# Swapping residues in a nanobody against thioredoxin

The target is thioredoxin from Listeriaceae.

Target sequence: MTSIEIKSLEEFQNHMASEELVYVDFWKDNCPNCKMLDLSFQEFNNSAQAEKVKVLKVKLEEMGENFFFEQDIRQTPTLVLYKGGEELTRLNGFIPPNKIEEILEQNA

Starting nanobody, numbered sequentially rather than by an antibody scheme: QVQLQESGGGLVQPGGSLRLSCAASGFTSRNIIFGWFRQAPGKEREFVAASSWRTGSTNYADSVKGRFTISTDNAKNTVYLQMNSLNSGDTAVYYCAAIQTVLGISTAPERYRYWGQGTQVTVSS

Predicted complex (target, then binder):
Amino acid sequence: MTSIEIKSLEEFQNHMASEELVYVDFWKDNCPNCKMLDLSFQEFNNSAQAEKVKVLKVKLEEMGENFFFEQDIRQTPTLVLYKGGEELTRLNGFIPPNKIEEILEQNA
Amino acid sequence: QVQLQESGGGLVQPGGSLRLSCAASGFTSRNIIFGWFRQAPGKEREFVAASSWRTGSTNYADSVKGRFTISTDNAKNTVYLQMNSLNSGDTAVYYCAAIQTVLGISTAPERYRYWGQGTQVTVSS
Repeated sequence: MTSIEIKSLEEFQNHMASEELVYVDFWKDNCPNCKMLDLSFQEFNNSAQAEKVKVLKVKLEEMGENFFFEQDIRQTPTLVLYKGGEELTRLNGFIPPNKIEEILEQNA
Repeated sequence: QVQLQESGGGLVQPGGSLRLSCAASGFTSRNIIFGWFRQAPGKEREFVAASSWRTGSTNYADSVKGRFTISTDNAKNTVYLQMNSLNSGDTAVYYCAAIQTVLGISTAPERYRYWGQGTQVTVSS
């Protein structure tokens, strides 16, 4: 899968304008569940489904508290699936690899 | 899951006013656009007005500019359509619609995911 660190609002919006399925991982430093979610994505990357999705990594310390507030991110990690800029679903906290895959299948 | 319920339709005289309400629930972020569409008998569903909850931006169909006003009450999760100077061409079923998007307002009904049941507005002498 393609995994991209997002560092600006413009960059975020450019990826959101695509019709691709896009996971956004809203995370921060000193976040054990964020590290667990990274491990879930490492395992998910072994799946055939991983080629169908782009993952954007959006860091609190880079993008800022106001950006997270505007996306209604109230805890980390929060994983959101988008397509064509539309939010399809969001999940808070640790998400295991099989759930990442299941959500893609339900929204493909 | 976003759910929408319209109210406030009815029978009104030409030149009269009505205010439609749309109660909204189940949305997960302020990145949501609310729209009003309408459908007259035998016609396609057409764009009336839309508002971005996050930015407050609005867009209106040319046929309703200056007569209709879309607004939101964030405390009540309610979207309004104030309709003034009504004429027979405004007779239709009015639908509240929504999409949770980080992009801007669309006038195309196929871009909207969630729809209410509709409320009838009849302008009759």

Every structure and outcome here is computed, not measured.

## Trial 1: N to L at position 31

In the starting design, our first template, N31 of CDR1 hydrogen-bonds to target Q71. With L there, the binder is predicted to bind less readily. No reliable pose emerges, perhaps because a hydrocarbon side chain cannot replace that bond.

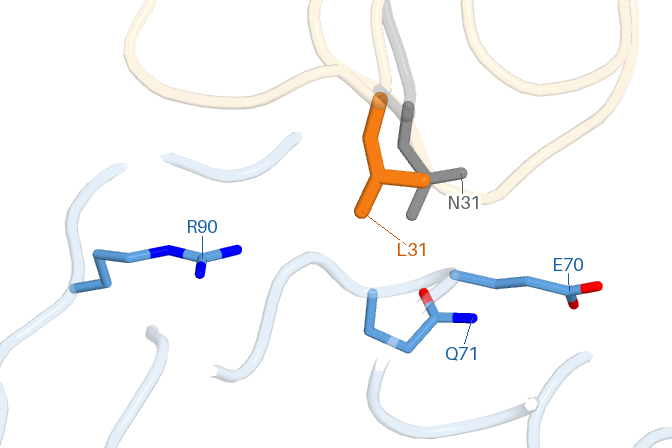
N to L at position 31 near target E70, Q71 and R90, with the old side chain gray, the new one orange and target residues blue. Each close-up shows one of several predicted models, with close polar atoms joined by dashes; the text follows the consensus of the predictions, so the two can differ.

## Trial 2: T to E at position 101, R to W at position 113

In CDR3, T101 hydrogen-bonds to the backbone of target G85, while R113 rests against target E86 in a salt bridge. If both swaps are applied, predicted binding drops sharply. The pose is uncertain. Adding an acid and removing a base may both be costly beside an acidic strand, but their effects cannot be separated.

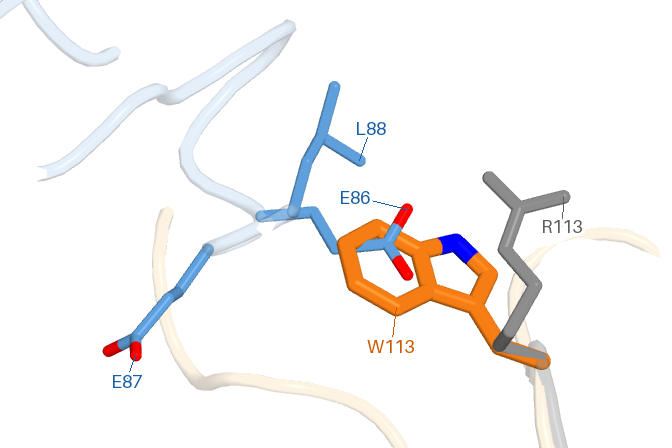
R to W at position 113, overlaid on the earlier pose near target E86, E87 and L88.

## Trial 3: V to S at position 102

V102 in CDR3 nestles against target F12, M16, Y82 and G85, and shares a backbone hydrogen bond with G85. After the swap, the modelled interface is much less stable. It has no dependable pose, and small, polar S probably leaves this hydrophobic patch poorly covered.

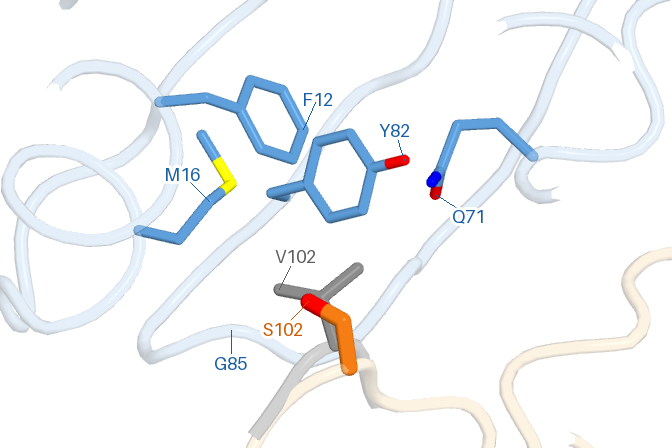
V to S at position 102, overlaid on the earlier pose near target F12, M16, Y82 and G85.

## Trial 4: S to T at position 29

S29 in CDR1 lies against D72 in a target loop. The swap appears favorable to predicted binding, and this design becomes the template.

T29 hydrogen-bonds to D72, and binder N31 gains a hydrogen bond to the backbone of target E70. T keeps the hydroxyl and adds a methyl branch, which may steady the loop and align both bonds.

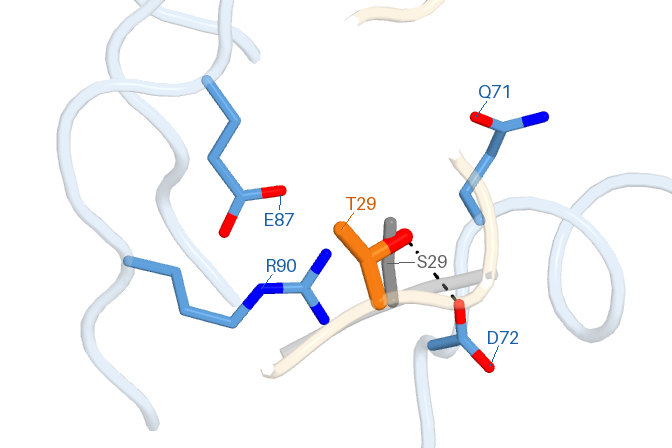
S to T at position 29 near target Q71, D72, E87 and R90.

## Trial 5: T to Y at position 29, L to T at position 103

T29 bonds to target D72, and L103 in CDR3 touches target M16, A17 and G85. The prediction places this pair far below the template. Without a trustworthy pose, the cause stays open: Y may crowd D72, T may offer too little hydrophobic surface, or both.

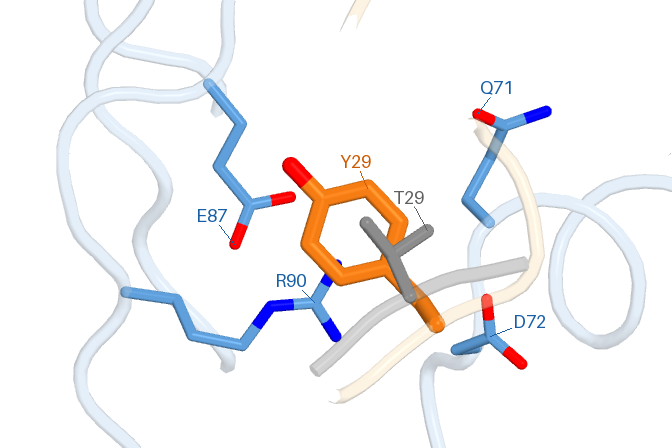
T to Y at position 29, overlaid on the earlier pose near target Q71, D72, E87 and R90.

## Trial 6: V to I at position 102, L to F at position 103

In the template, V102 contacts target M16, Y82 and G85, and L103 contacts target M16, A17 and G85. Predicted affinity improves, and both swaps join T29 in the new template.

I102 keeps the backbone bond to G85 and touches F12, M16 and G85, though no longer Y82. F103 retains its predecessor's contacts and adds target G84. Larger hydrophobic side chains plausibly fill the space between the target's helix and loop more fully, although neither swap can be credited alone.

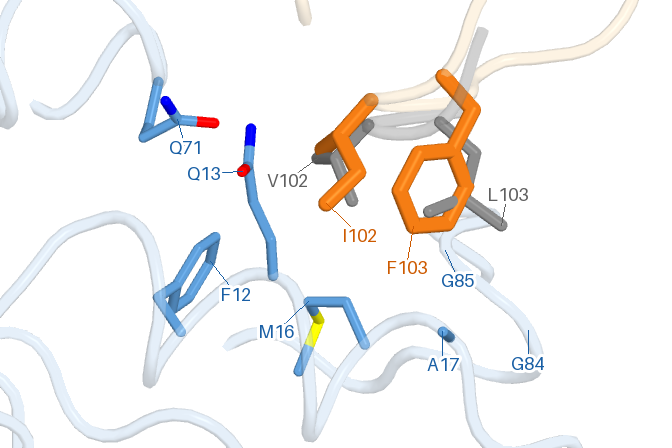
V to I at position 102 and L to F at position 103 near target F12, M16, A17, G84 and G85.

## Trial 7: Y to S at position 114

Y114 in CDR3 has no consistent contact with the target. With S in its place, the binder is expected to bind less readily, so Y stays. S114 makes no lasting contact either, leaving the loss unexplained by contacts. The ring might support the loop's shape.

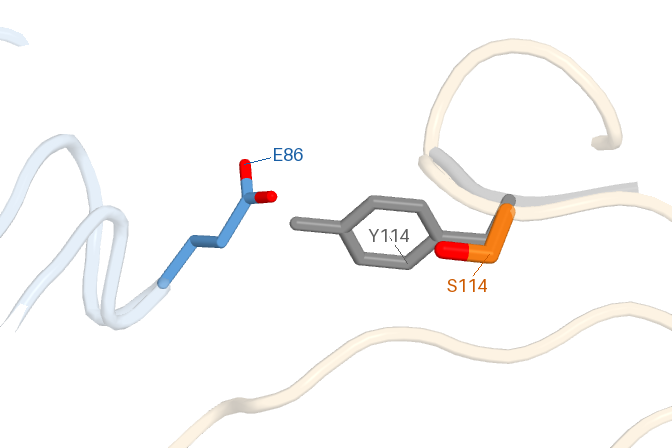
Y to S at position 114, with target E86.

## Trial 8: R to H at position 113

R113 forms the salt bridge with target E86. If H replaces it, predicted binding falls steeply. The model finds no convincing pose. H is shorter and mostly uncharged at neutral pH, so it probably cannot sustain the bridge.

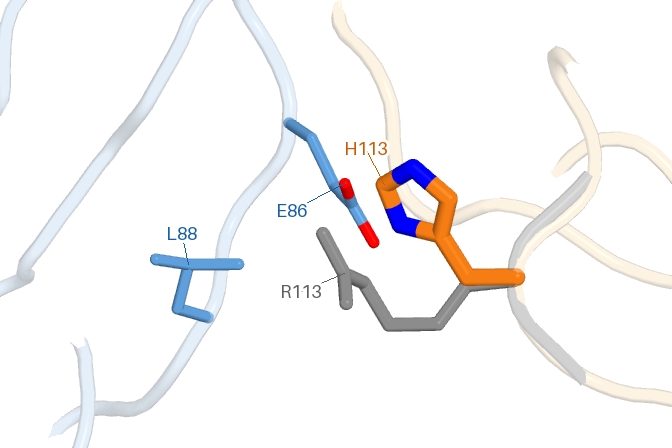
R to H at position 113, overlaid on the earlier pose near target E86 and L88.

## Trial 9: Q to H at position 100, I to H at position 102

Q100 in CDR3 hydrogen-bonds to the backbone of target E87, including through its own backbone. I102 bonds to target G85 and covers F12 and M16. The modelled interface after both swaps is much less stable. Its geometry is unresolved. A polar ring at 102 would fit the earlier loss with S, but the swap at 100 may also contribute.

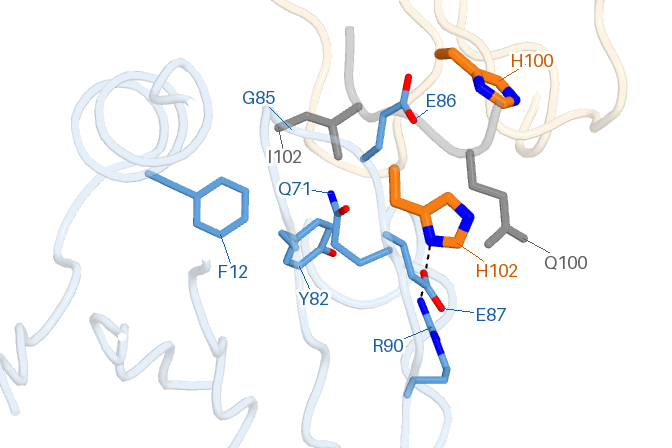
Q to H at position 100 and I to H at position 102 near target F12, Y82, G85, E86 and E87.

## Trial 10: R to L at position 30, F to Y at position 103

R30 in CDR1 lies against target F69 and hydrogen-bonds to its backbone. It also holds target D72 through a salt bridge and its own backbone. F103 covers target M16, A17, G84 and G85. Together, the swaps seem unfavorable to predicted binding and are dropped.

L30 still touches D72 and keeps the backbone bond, but loses the salt bridge and F69. Y103 gains hydrogen bonds to the backbone of target Q13 and A17 while packing only against M16 and G85. The gains apparently do not offset the losses, though either swap's separate effect is unknown.

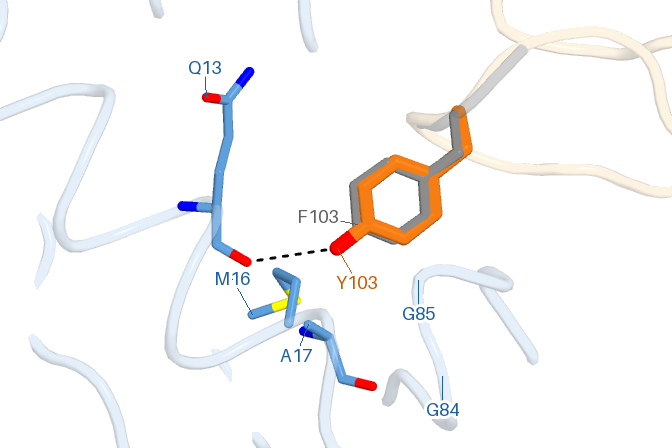
F to Y at position 103 near target Q13, M16, A17, G84 and G85.

## Trial 11: N to S at position 31

N31 hydrogen-bonds to target Q71 and the backbone of target E70. The prediction puts this variant far below the template. S31 only grazes those residues, and binder T29 stops packing against target D72. Polarity alone seems insufficient, since S probably lacks the reach of the amide.

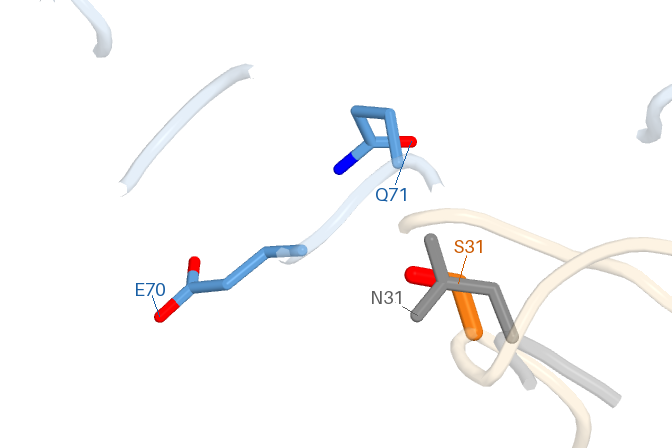
N to S at position 31 near target E70 and Q71.

## Trial 12: N to P at position 31

This swap replaces the same link to target E70 and Q71. Predicted affinity is severely compromised. No clear pose is found. Like L and S, P lacks the amide, and its ring may also distort CDR1.

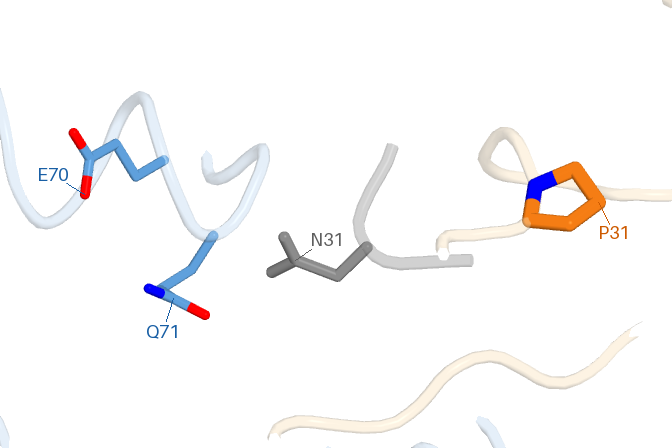
N to P at position 31, overlaid on the earlier pose near target E70 and Q71.

## Trial 13: T to I at position 28

T28 in CDR1 hydrogen-bonds to target E87 and leans on target R90. With I there, the binder is predicted to bind far less readily. I28 touches E87 but loses both the bond and R90. Both side chains are branched, so the missing hydroxyl is the likely cause, perhaps along with added bulk.

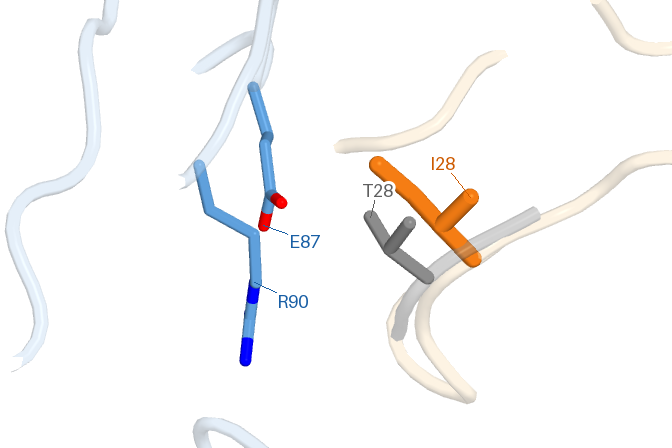
T to I at position 28 near target E87 and R90.

## Trial 14: R to T at position 113

The template's R113 pairs with target E86. If T is substituted, expected binding goes down sharply. The pose is unreliable. As with H, a shorter side chain without a firm positive charge seems unable to hold E86.

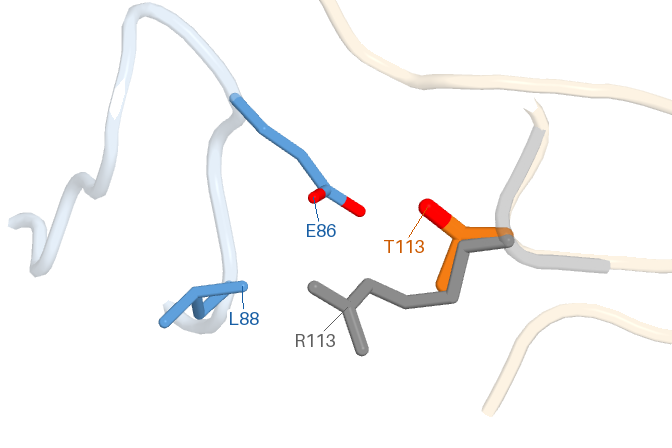
R to T at position 113, overlaid on the earlier pose near target E86 and L88.

## Trial 15: T to M at position 28, R to N at position 113

T28 engages target E87 and R90, and R113 engages target E86. With both swaps, the computed interface is far less stable. No pose can be trusted. Each swap removes a partner for an acidic residue, echoing earlier single swaps, but their shares of the loss are unknown.

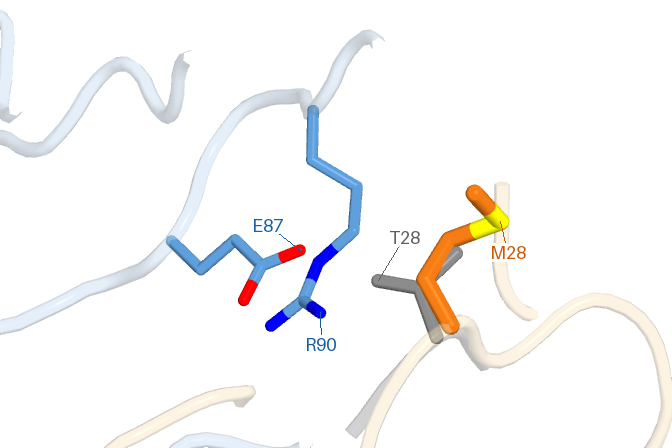
T to M at position 28, overlaid on the earlier pose near target E87 and R90.

## Trial 16: Q to R at position 100

Q100 bonds to the backbone of target E87. This swap appears strongly unfavorable to predicted binding.

R100 keeps those bonds, packs against E87 and adds a bond to the backbone of target L88, yet binder N31 loses its bond to target E70. The local contacts do not explain so large a drop. The longer side chain may shift the binder at the expense of CDR1.

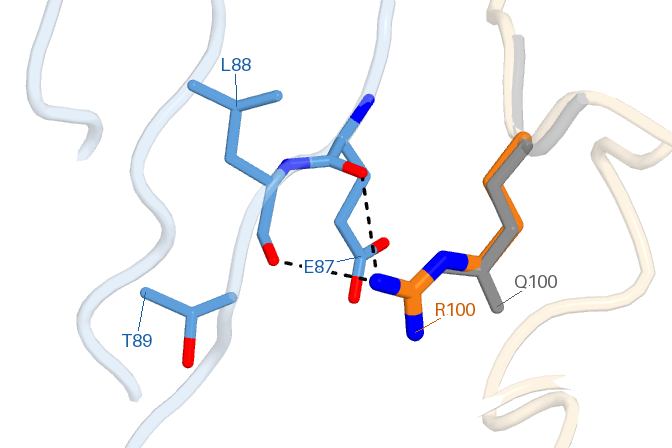
Q to R at position 100 near target E87, L88 and T89.

## The best design

The template from trial 6, carrying T29, I102 and F103, is best overall. It is predicted to bind far better than the start, with moderate confidence in its modelled interface.

Final sequence: QVQLQESGGGLVQPGGSLRLSCAASGFTTRNIIFGWFRQAPGKEREFVAASSWRTGSTNYADSVKGRFTISTDNAKNTVYLQMNSLNSGDTAVYYCAAIQTIFGISTAPERYRYWGQGTQVTVSS

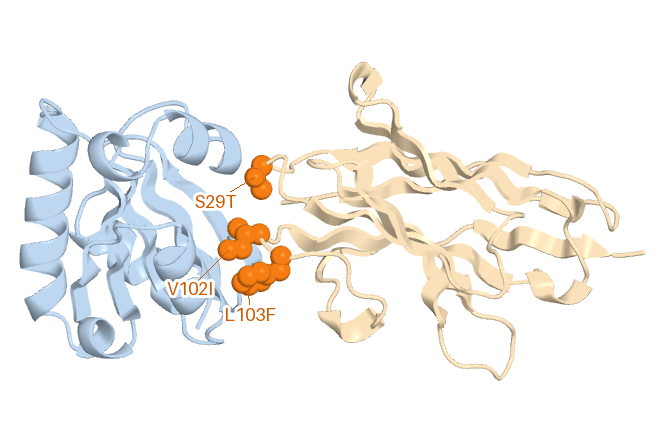
The final complex, with the target pale blue, the binder pale orange and the changed side chains as orange spheres.

## What this target wants

The predictions favor substantial hydrophobic side chains at binder positions 102 and 103, with I and F together best covering target F12, M16, A17, G84 and G85.

Along the target's acidic strand, they favor R113 for its salt bridge to E86, T28 for its hydroxyl facing E87, and Q100 against the E87 backbone. Binder I99 on target E86 and R111 paired with target E19 also contribute contacts, but are untested.

Around target residues 69 to 72, they favor T29 bonding to D72 and the amide of N31 reaching E70 and Q71. R30 pairs with D72 and looks worth keeping, though it is only tested in a double swap.

The predictions argue against small or polar residues at 102, losing the charge at 113, hydrophobic replacements at 28 or 31, a shorter side chain at 31, R at 100, and trimming Y114 merely because it makes no steady contact.